# A nanobody against a Microbacteriaceae PH domain-containing protein

The target was a PH domain-containing protein from Microbacteriaceae.

Target sequence: MKNTDEINEWLSELKSERKSLVTKQMVLGNTGAMGALTWVLDTKADDEAVRLKINELEVKRNESMADEMAGVGYGAMIEALKWVLRPQ

Starting nanobody, numbered sequentially along the chain: EVQLVESGGGLVQAGDSLRLSCTASGRISSNYAMAWFRQAPGKEREFVSVIRSSDGTTDYADSVRGRFSISADSAKNTVYLQMNSLKPEDTAVYYCAVTPAPWLGPSRLREFADHWGQGTQVTVSS

Structure prediction before any mutation:
């Protein structure tokens, strides 16, 4: 898994980039990624907890396939959590 | 498995234009970004341009802004890179890449790219 310093580094970048985002999809993706990373830090999630959260979010994304904006948000959370699972 | 195939590279003179194509085959996420990167001899692979399928937004590296233009034909799963006013400094292998994280800024696109093409050589002589 990525360590706390790597997660905080990306969180800092996401916060900085938010000011220049011009579309709803980019804002929602940025928000989803920040939310997922914050959840990992706040709950001190381990590998298993992160994998379970990804599965939960995949189900929610599939249930909301008609809602394009919800799909962007869930997609961003899922990709951020997959990144957390990568080796340092 | 997704495969990306670049085409359109070649040998040209400074000031010439080229148009690169990248066609995706296999399954791609419906919400993705496609990007061009390039690698000159002895250098790291660097960002060139991106187009996001989610909202159609584009971005460019400063070194190519105003000279290169990225576009997409979603019906053909193809992106194009129109390269105008080519310089010897543009000499590189050009790679296309796909990322399932279309909302990313340029600094993270390479890290999140999950599929890469084999590359196409562009050589610009003076």
């Amino acid at each position: 898994m990525k360590n706390t310093d790597e997660i905080n580094e990306w969180l800092s970048e996401l916060k900085s980039e938010r000011k220049s985002l011009v579309t709803k999809q980019m804002v929602l993706g940025n928000t989803g990624a920040m939310g997922a990373l914050t959840w990992v830090l706040d709950t001190k999630a381990d590998d298993e907890a992160v994998r379970l959260k990804i599965n939960e979010l995949e189900v929610k994304r599939n249930e909301s396939m008609a809602d394009e904006m919800a799909g962007v948000g869930y997609g961003a959370m899922i990709e951020a959590l997959k990144w957390v699972l990568r080796p340092q | 498995e997704v495969q990306l195939v670049e085409s359109g590279g070649g040998l040209v003179q400074a000031g010439d234009s080229l148009r690169l194509s990248c066609t995706a085959s296999g399954r791609i996420s419906s919400n993705y970004a496609m990007a061009w990167f390039r690698q000159a001899p002895g250098k790291e692979r660097e960002f060139v341009s991106v187009i996001r399928s989610s909202d159609g937004t584009t971005d460019y590296a400063d070194s190519v802004r105003g000279r290169f233009s990225i576009s997409a034909d979603s019906a053909k799963n193809t992106v194009y890179l129109q390269m105008n006013s080519l310089k010897p400094e543009d000499t590189a292998v050009y790679y296309c890449a796909v990322t399932p994280a279309p909302w990313l800024g340029p600094s993270r696109l390479r890290e999140f790219a999950d599929h890469w093409g084999q590359g196409t050589q562009v050589t610009v002589s003076s």

Every structure here was computed, and every statement about binding was inferred from those models, with nothing measured.

## CDR3 beside target W10 and E17

In this binder, L104H was predicted to reduce binding sharply. L104, in the CDR3 loop, had packed against the target's W10, but with histidine there the nanobody could not be placed on the target reliably. There were thus no new contacts to interpret, although a polar ring may be a poor substitute for a hydrocarbon side chain in this spot. The starting design remained the reference, the best design so far against which each candidate was judged.

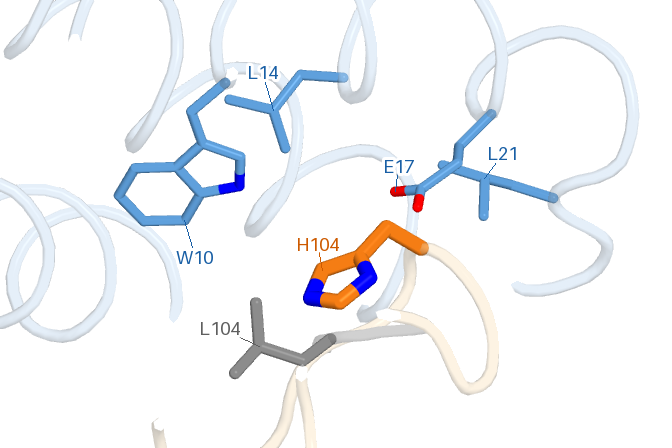
L104H laid onto the earlier design's pose near target W10, L14, E17 and L21, with the old side chain gray, the new one orange and the target's residues blue. Only one of the repeated predictions is pictured each time, with dashes for its possible hydrogen bonds; the discussion ignores those that don't recur across predictions.

For this binder, G105S was predicted to help binding. The CDR3 glycine had only grazed the target's E17, whereas serine formed a hydrogen bond to it, and binder D55 picked up packing against target Q25. The hydrogen bond was the visible difference at this position, but replacing glycine also restricts the backbone, so a steadier loop could equally have been responsible. This candidate became the reference.

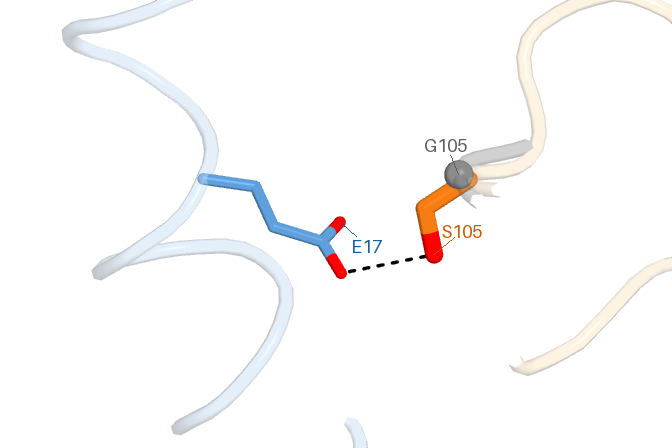
G105S beside target E17.

## The surface around target Q25

Compared with the reference, D55V/P102F/S107R produced tighter predicted binding. In CDR2, valine gave up the hydrogen bond that D55 had made to target T23 but kept the packing against T23 and Q25. In CDR3, P102 had lacked any lasting contact, while phenylalanine reached target Q25 and V72. R107 formed a salt bridge with target E17, which serine had scarcely reached. Elsewhere, binder W103 gained packing on target M26, and binder D114 came close to the like-charged target E79.

Added nonpolar contact and a complementary charge were both plausible contributors, but this candidate could not separate them. All three changes were carried forward.

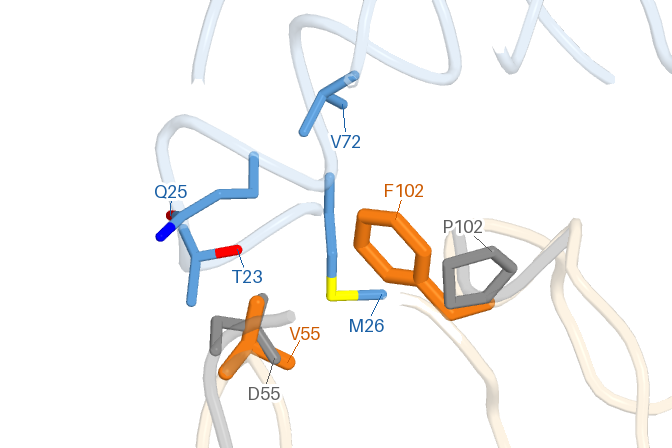
D55V and P102F with target T23, Q25, M26 and V72.

F102Y was unfavorable for predicted binding to the target. Phenylalanine had lain against both Q25 and V72 of the target, and tyrosine kept only Q25. The added hydroxyl, which is costly to bury without a partner, may have shifted the ring away from the nonpolar valine. The reference kept F102.

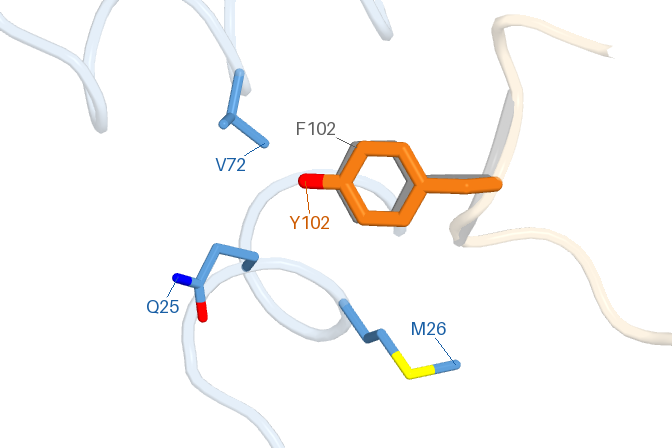
F102Y with target Q25, M26 and V72.

## The target's tryptophans and M26

The bottom line on F112L was poorer predicted binding. Like phenylalanine, leucine at this CDR3 position packed against target W10 and W83. Binder F102 gained contact with target M26 and binder E111 formed a salt bridge with target K2, while the bridge from binder R107 to target E17 disappeared. Touching the same tryptophans was evidently not enough, perhaps because a branched side chain fits them less closely than a flat ring does. The change was dropped.

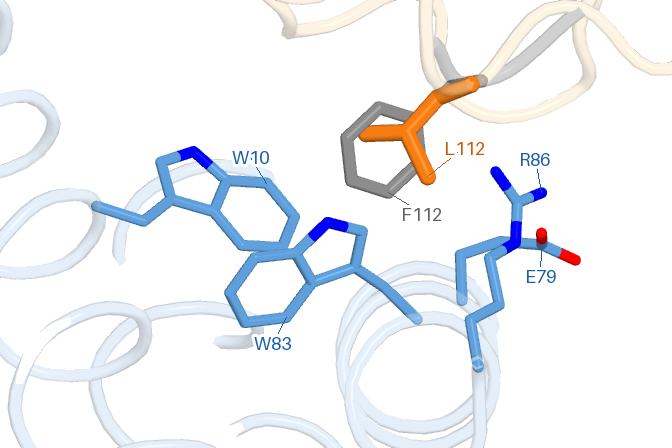
F112L among target W10, E79, W83 and R86.

R52V was a loss for predicted binding. R52, in CDR2, had packed on target M26, which valine hardly reached. Binder W103 also lost its contact with target W10 and gained one with E79. Arginine has a long hydrocarbon stem beneath its charged tip, and that reach probably mattered against methionine: valine was more hydrophobic but too short. R52 was retained.

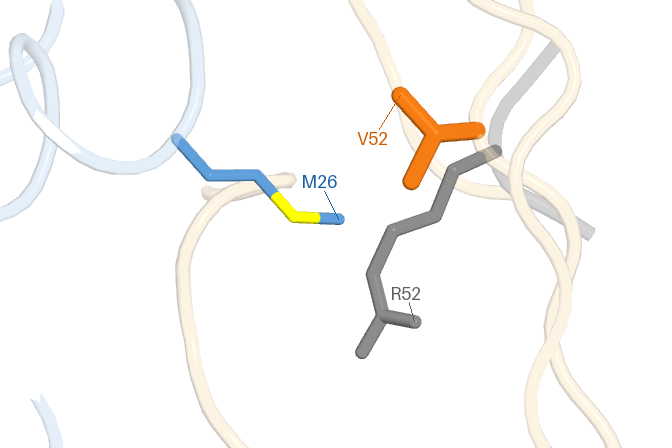
R52V beside target M26.

In this binder, F112S was predicted to reduce binding greatly. Serine lost the packing against target W10 and W83 and merely brushed R86. The disturbance spread, as binder W103 lost target W10 and M26, and binder R107 lost its salt bridge to target E17. New contacts from binder V55 and F102 to target M26, and from W103 to target E79, did not compensate. The pattern suggested that F112 both covered the tryptophans and helped hold the rest of CDR3 in place. The reference was unchanged.

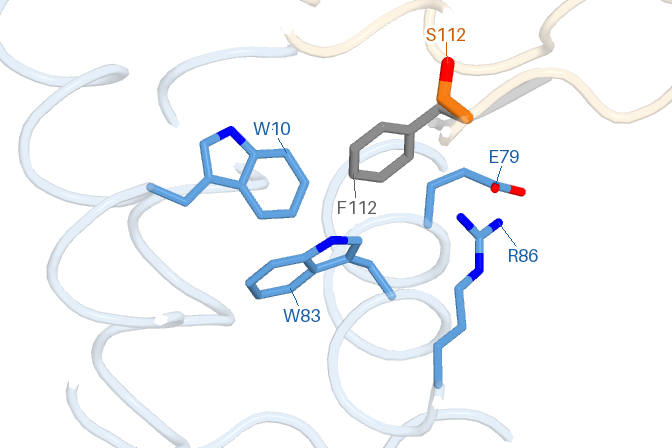
F112S among target W10, E79, W83 and R86.

## CDR1 and the flanks of CDR3

For this binder, I28L helped binding in the prediction. Neither isoleucine nor leucine at this CDR1 position made a persistent contact with the target, so the contacts did not explain the result. An effect on the nanobody's own packing or loop shape was possible but not demonstrated. The candidate became the reference.

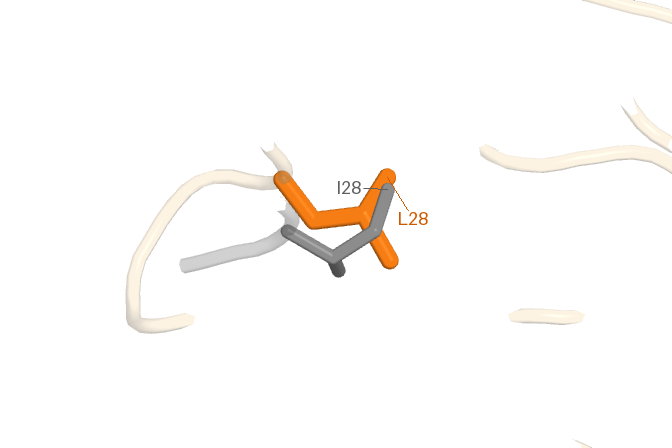
I28L, with no target residue close enough to be drawn.

Set against that reference, F102L produced looser predicted binding. Where phenylalanine had packed on target Q25 and V72, leucine only skimmed Q25, and binder L104 lost its contact with target W10. Together with the tyrosine result, this suggested that the site favored a side chain with the reach of an aromatic ring and no polar tip. F102 stayed.

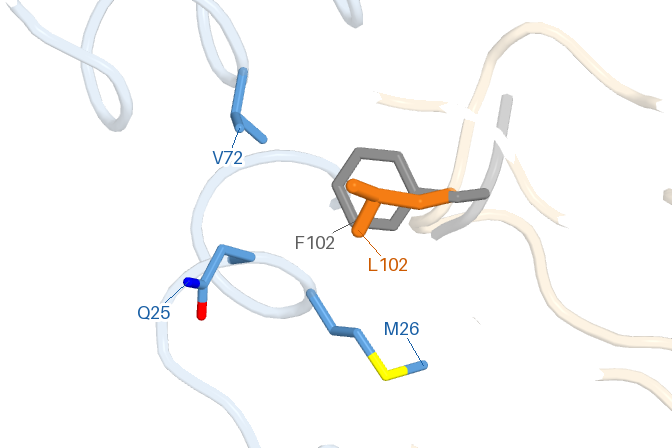
F102L with target Q25, M26 and V72.

A113V had no appreciable effect on predicted binding to the target. Although next to F112 in CDR3, this position had no stable target contact as either alanine or valine. The extra bulk appeared to be tolerated without being useful, and the reference kept alanine.

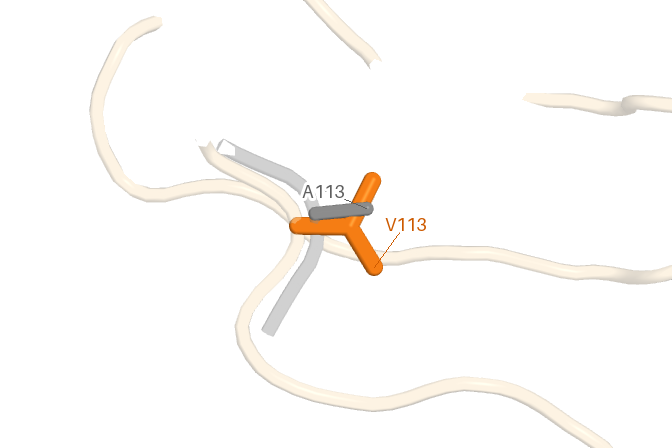
A113V, with no target residue close enough to be drawn.

## CDR3 from target E79 to E17

The bottom line on P100V/S105K/F112I was far poorer predicted binding. Valine packed on target E79 as proline had. Lysine kept the packing against target E17 but exchanged serine's hydrogen bond to it for one to target S20. Isoleucine still touched target W10 and W83 and added a backbone hydrogen bond to R86, while binder R107 lost its packing on target E13.

Removal of the F112 ring was a reasonable suspect, given the leucine and serine results. However, the loss of proline's rigidity or the longer side chain at 105 could also have contributed, and none of the three was tested alone. None was kept.

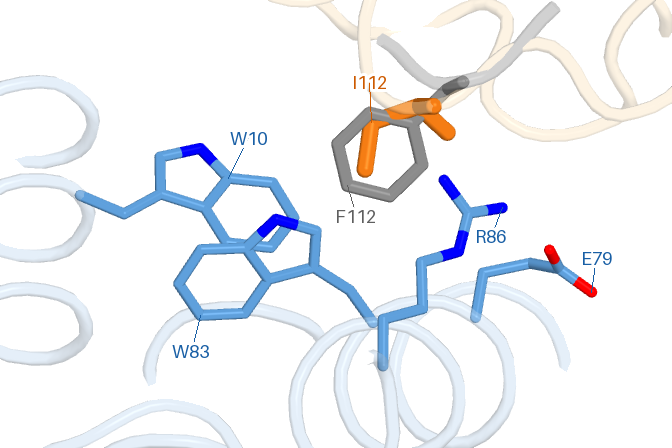
F112I, one of the candidate's three changes, among target W10, E79, W83 and R86.

L104V was a gain for predicted binding. Leucine had packed on target W10, whereas valine made only glancing contact with it. Binder S105 also lost its packing on target E17, and binder R107 its packing on target E13, so the contacts offered no explanation for the gain. One inference consistent with the histidine result was that this position suited a compact nonpolar residue, which might let the loop settle with less strain. V104 entered the reference.

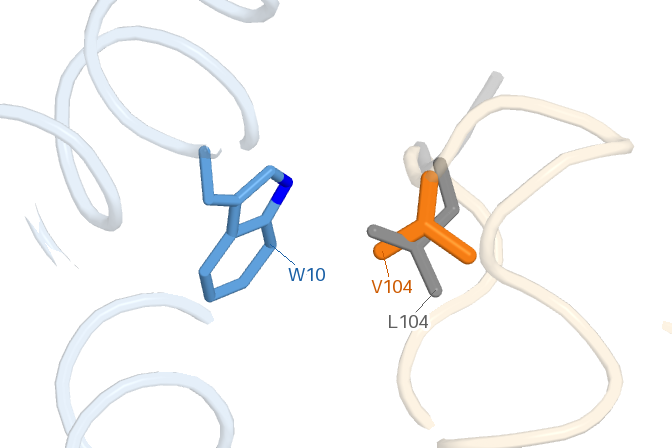
L104V beside target W10.

In this binder, T99S did not noticeably alter predicted binding. Neither residue, near the start of CDR3, held a contact with the target, and threonine's extra methyl group seemed to matter little. The reference kept T99.

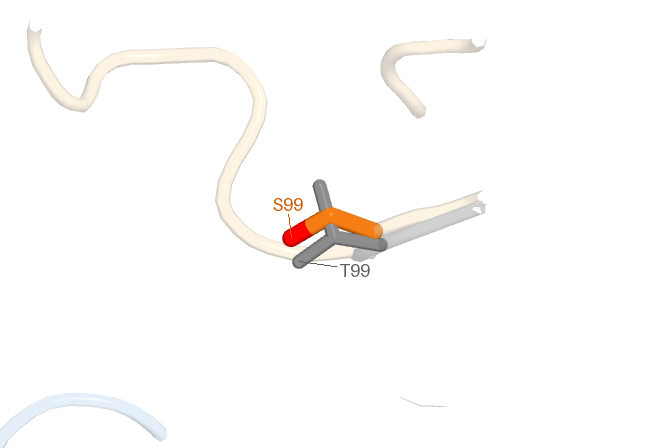
T99S, with no target residue close enough to be drawn.

## The acidic residues of the target and their neighbors

For this binder, N31Y/S54R/A101H was predicted to hinder binding. In CDR1, N31 had only lightly touched target E68 and V72, whereas tyrosine packed on Q25, E68 and V72 and hydrogen-bonded to Q25 and E68. In CDR2, arginine formed a salt bridge with target E68 where S54 had made no regular contact. In CDR3, histidine kept alanine's packing on target E79 and added a hydrogen bond to it. Binder R107 regained contact with target E13 and binder D114 was no longer close to E79, but binder P100 lost its packing on E79.

The richer set of contacts did not account for the decline. Polar groups must shed water to pair up, and the larger side chains may have displaced the loops, but no single change could be blamed. All three were discarded.

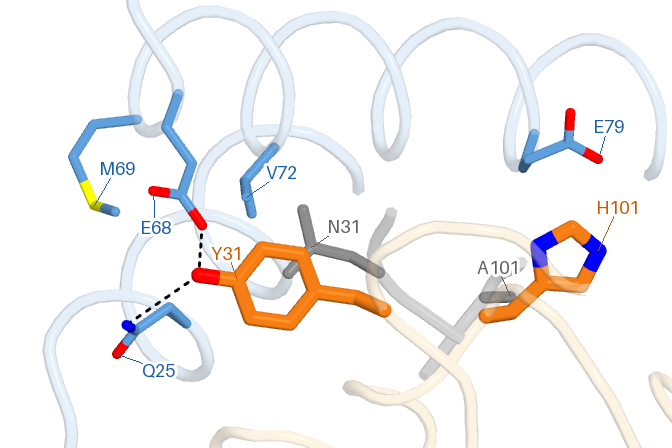
N31Y and A101H with target Q25, E68, M69, V72 and E79.

Relative to the reference, F112Y produced much looser predicted binding. Tyrosine kept the packing against target W10 and W83, added packing on E79 and formed a hydrogen bond to the E79 backbone. Meanwhile, binder E111 lost its hydrogen bond to target W83, and binder W103 lost target M26. Accommodating the hydroxyl probably moved the ring and its neighbors, so aromatic character alone did not seem sufficient here. Phenylalanine was retained.

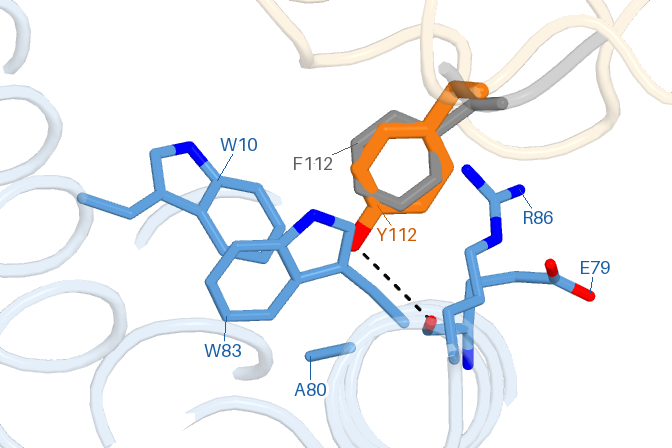
F112Y among target W10, E79, A80, W83 and R86.

S105A had essentially no effect on predicted binding to the target. Serine's hydrogen bond to target E17 gave way to a faint contact from alanine, at no evident cost. The earlier benefit of G105S therefore probably owed more to replacing glycine with a small, less flexible residue than to the hydrogen bond. The reference kept S105.

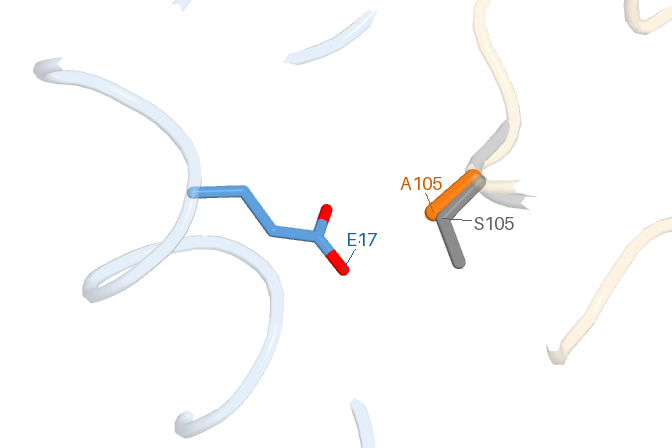
S105A beside target E17.

## The interface as a whole

The best design overall carried I28L/D55V/P102F/L104V/G105S/S107R. It was predicted to bind far better than the starting nanobody, and its interface was modelled with confidence.

Final sequence: EVQLVESGGGLVQAGDSLRLSCTASGRLSSNYAMAWFRQAPGKEREFVSVIRSSVGTTDYADSVRGRFSISADSAKNTVYLQMNSLKPEDTAVYYCAVTPAFWVSPRRLREFADHWGQGTQVTVSS

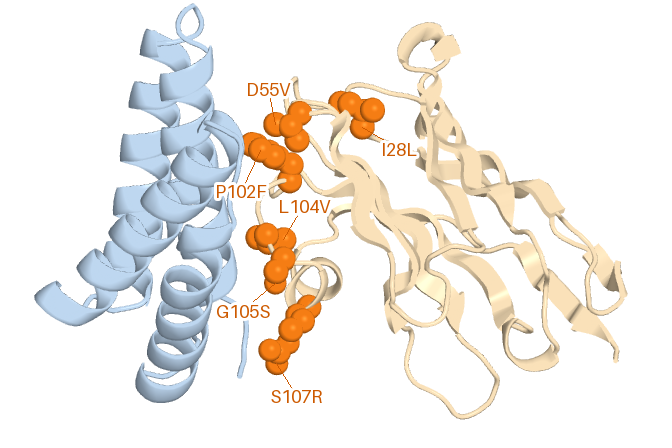
The whole final complex, with the target pale blue, the binder pale orange and the side chains that differ from the start shown as orange spheres.

The predictions favored a binder that covered the target's largely helical face with CDR3 aromatics. Binder F112 lay against target W10 and W83, and F102 against Q25, M26 and V72. Phenylalanine was preferred to every alternative tried at both positions. Binder W103 spanned target W10, M26, G29, A33 and A76, though it was never varied.

Around this core, the models favored a long side chain at binder position 52 to reach target M26, a compact nonpolar one at 104, and serine or alanine at 105. Leucine was preferred at 28 for reasons the contacts did not reveal, while 99 and 113 tolerated conservative changes. Binder V55, on target T23 and Q25, and R107 arrived together with F102, so their separate value was unknown, and R107's salt bridge was not among the final contacts. Binder P100 and A101 rested on target E79. The polar links from binder R108 to target E13, and from binder E111 to target W83 and R86, persisted from the start but were not tested directly.

The predictions argued against shrinking either phenylalanine or giving it a hydroxyl, against shortening R52 to valine, and against histidine at 104. They also gave little reason to add hydrogen bonds or salt bridges for their own sake, especially at the expense of the fit against the target's W10, M26, V72 and W83.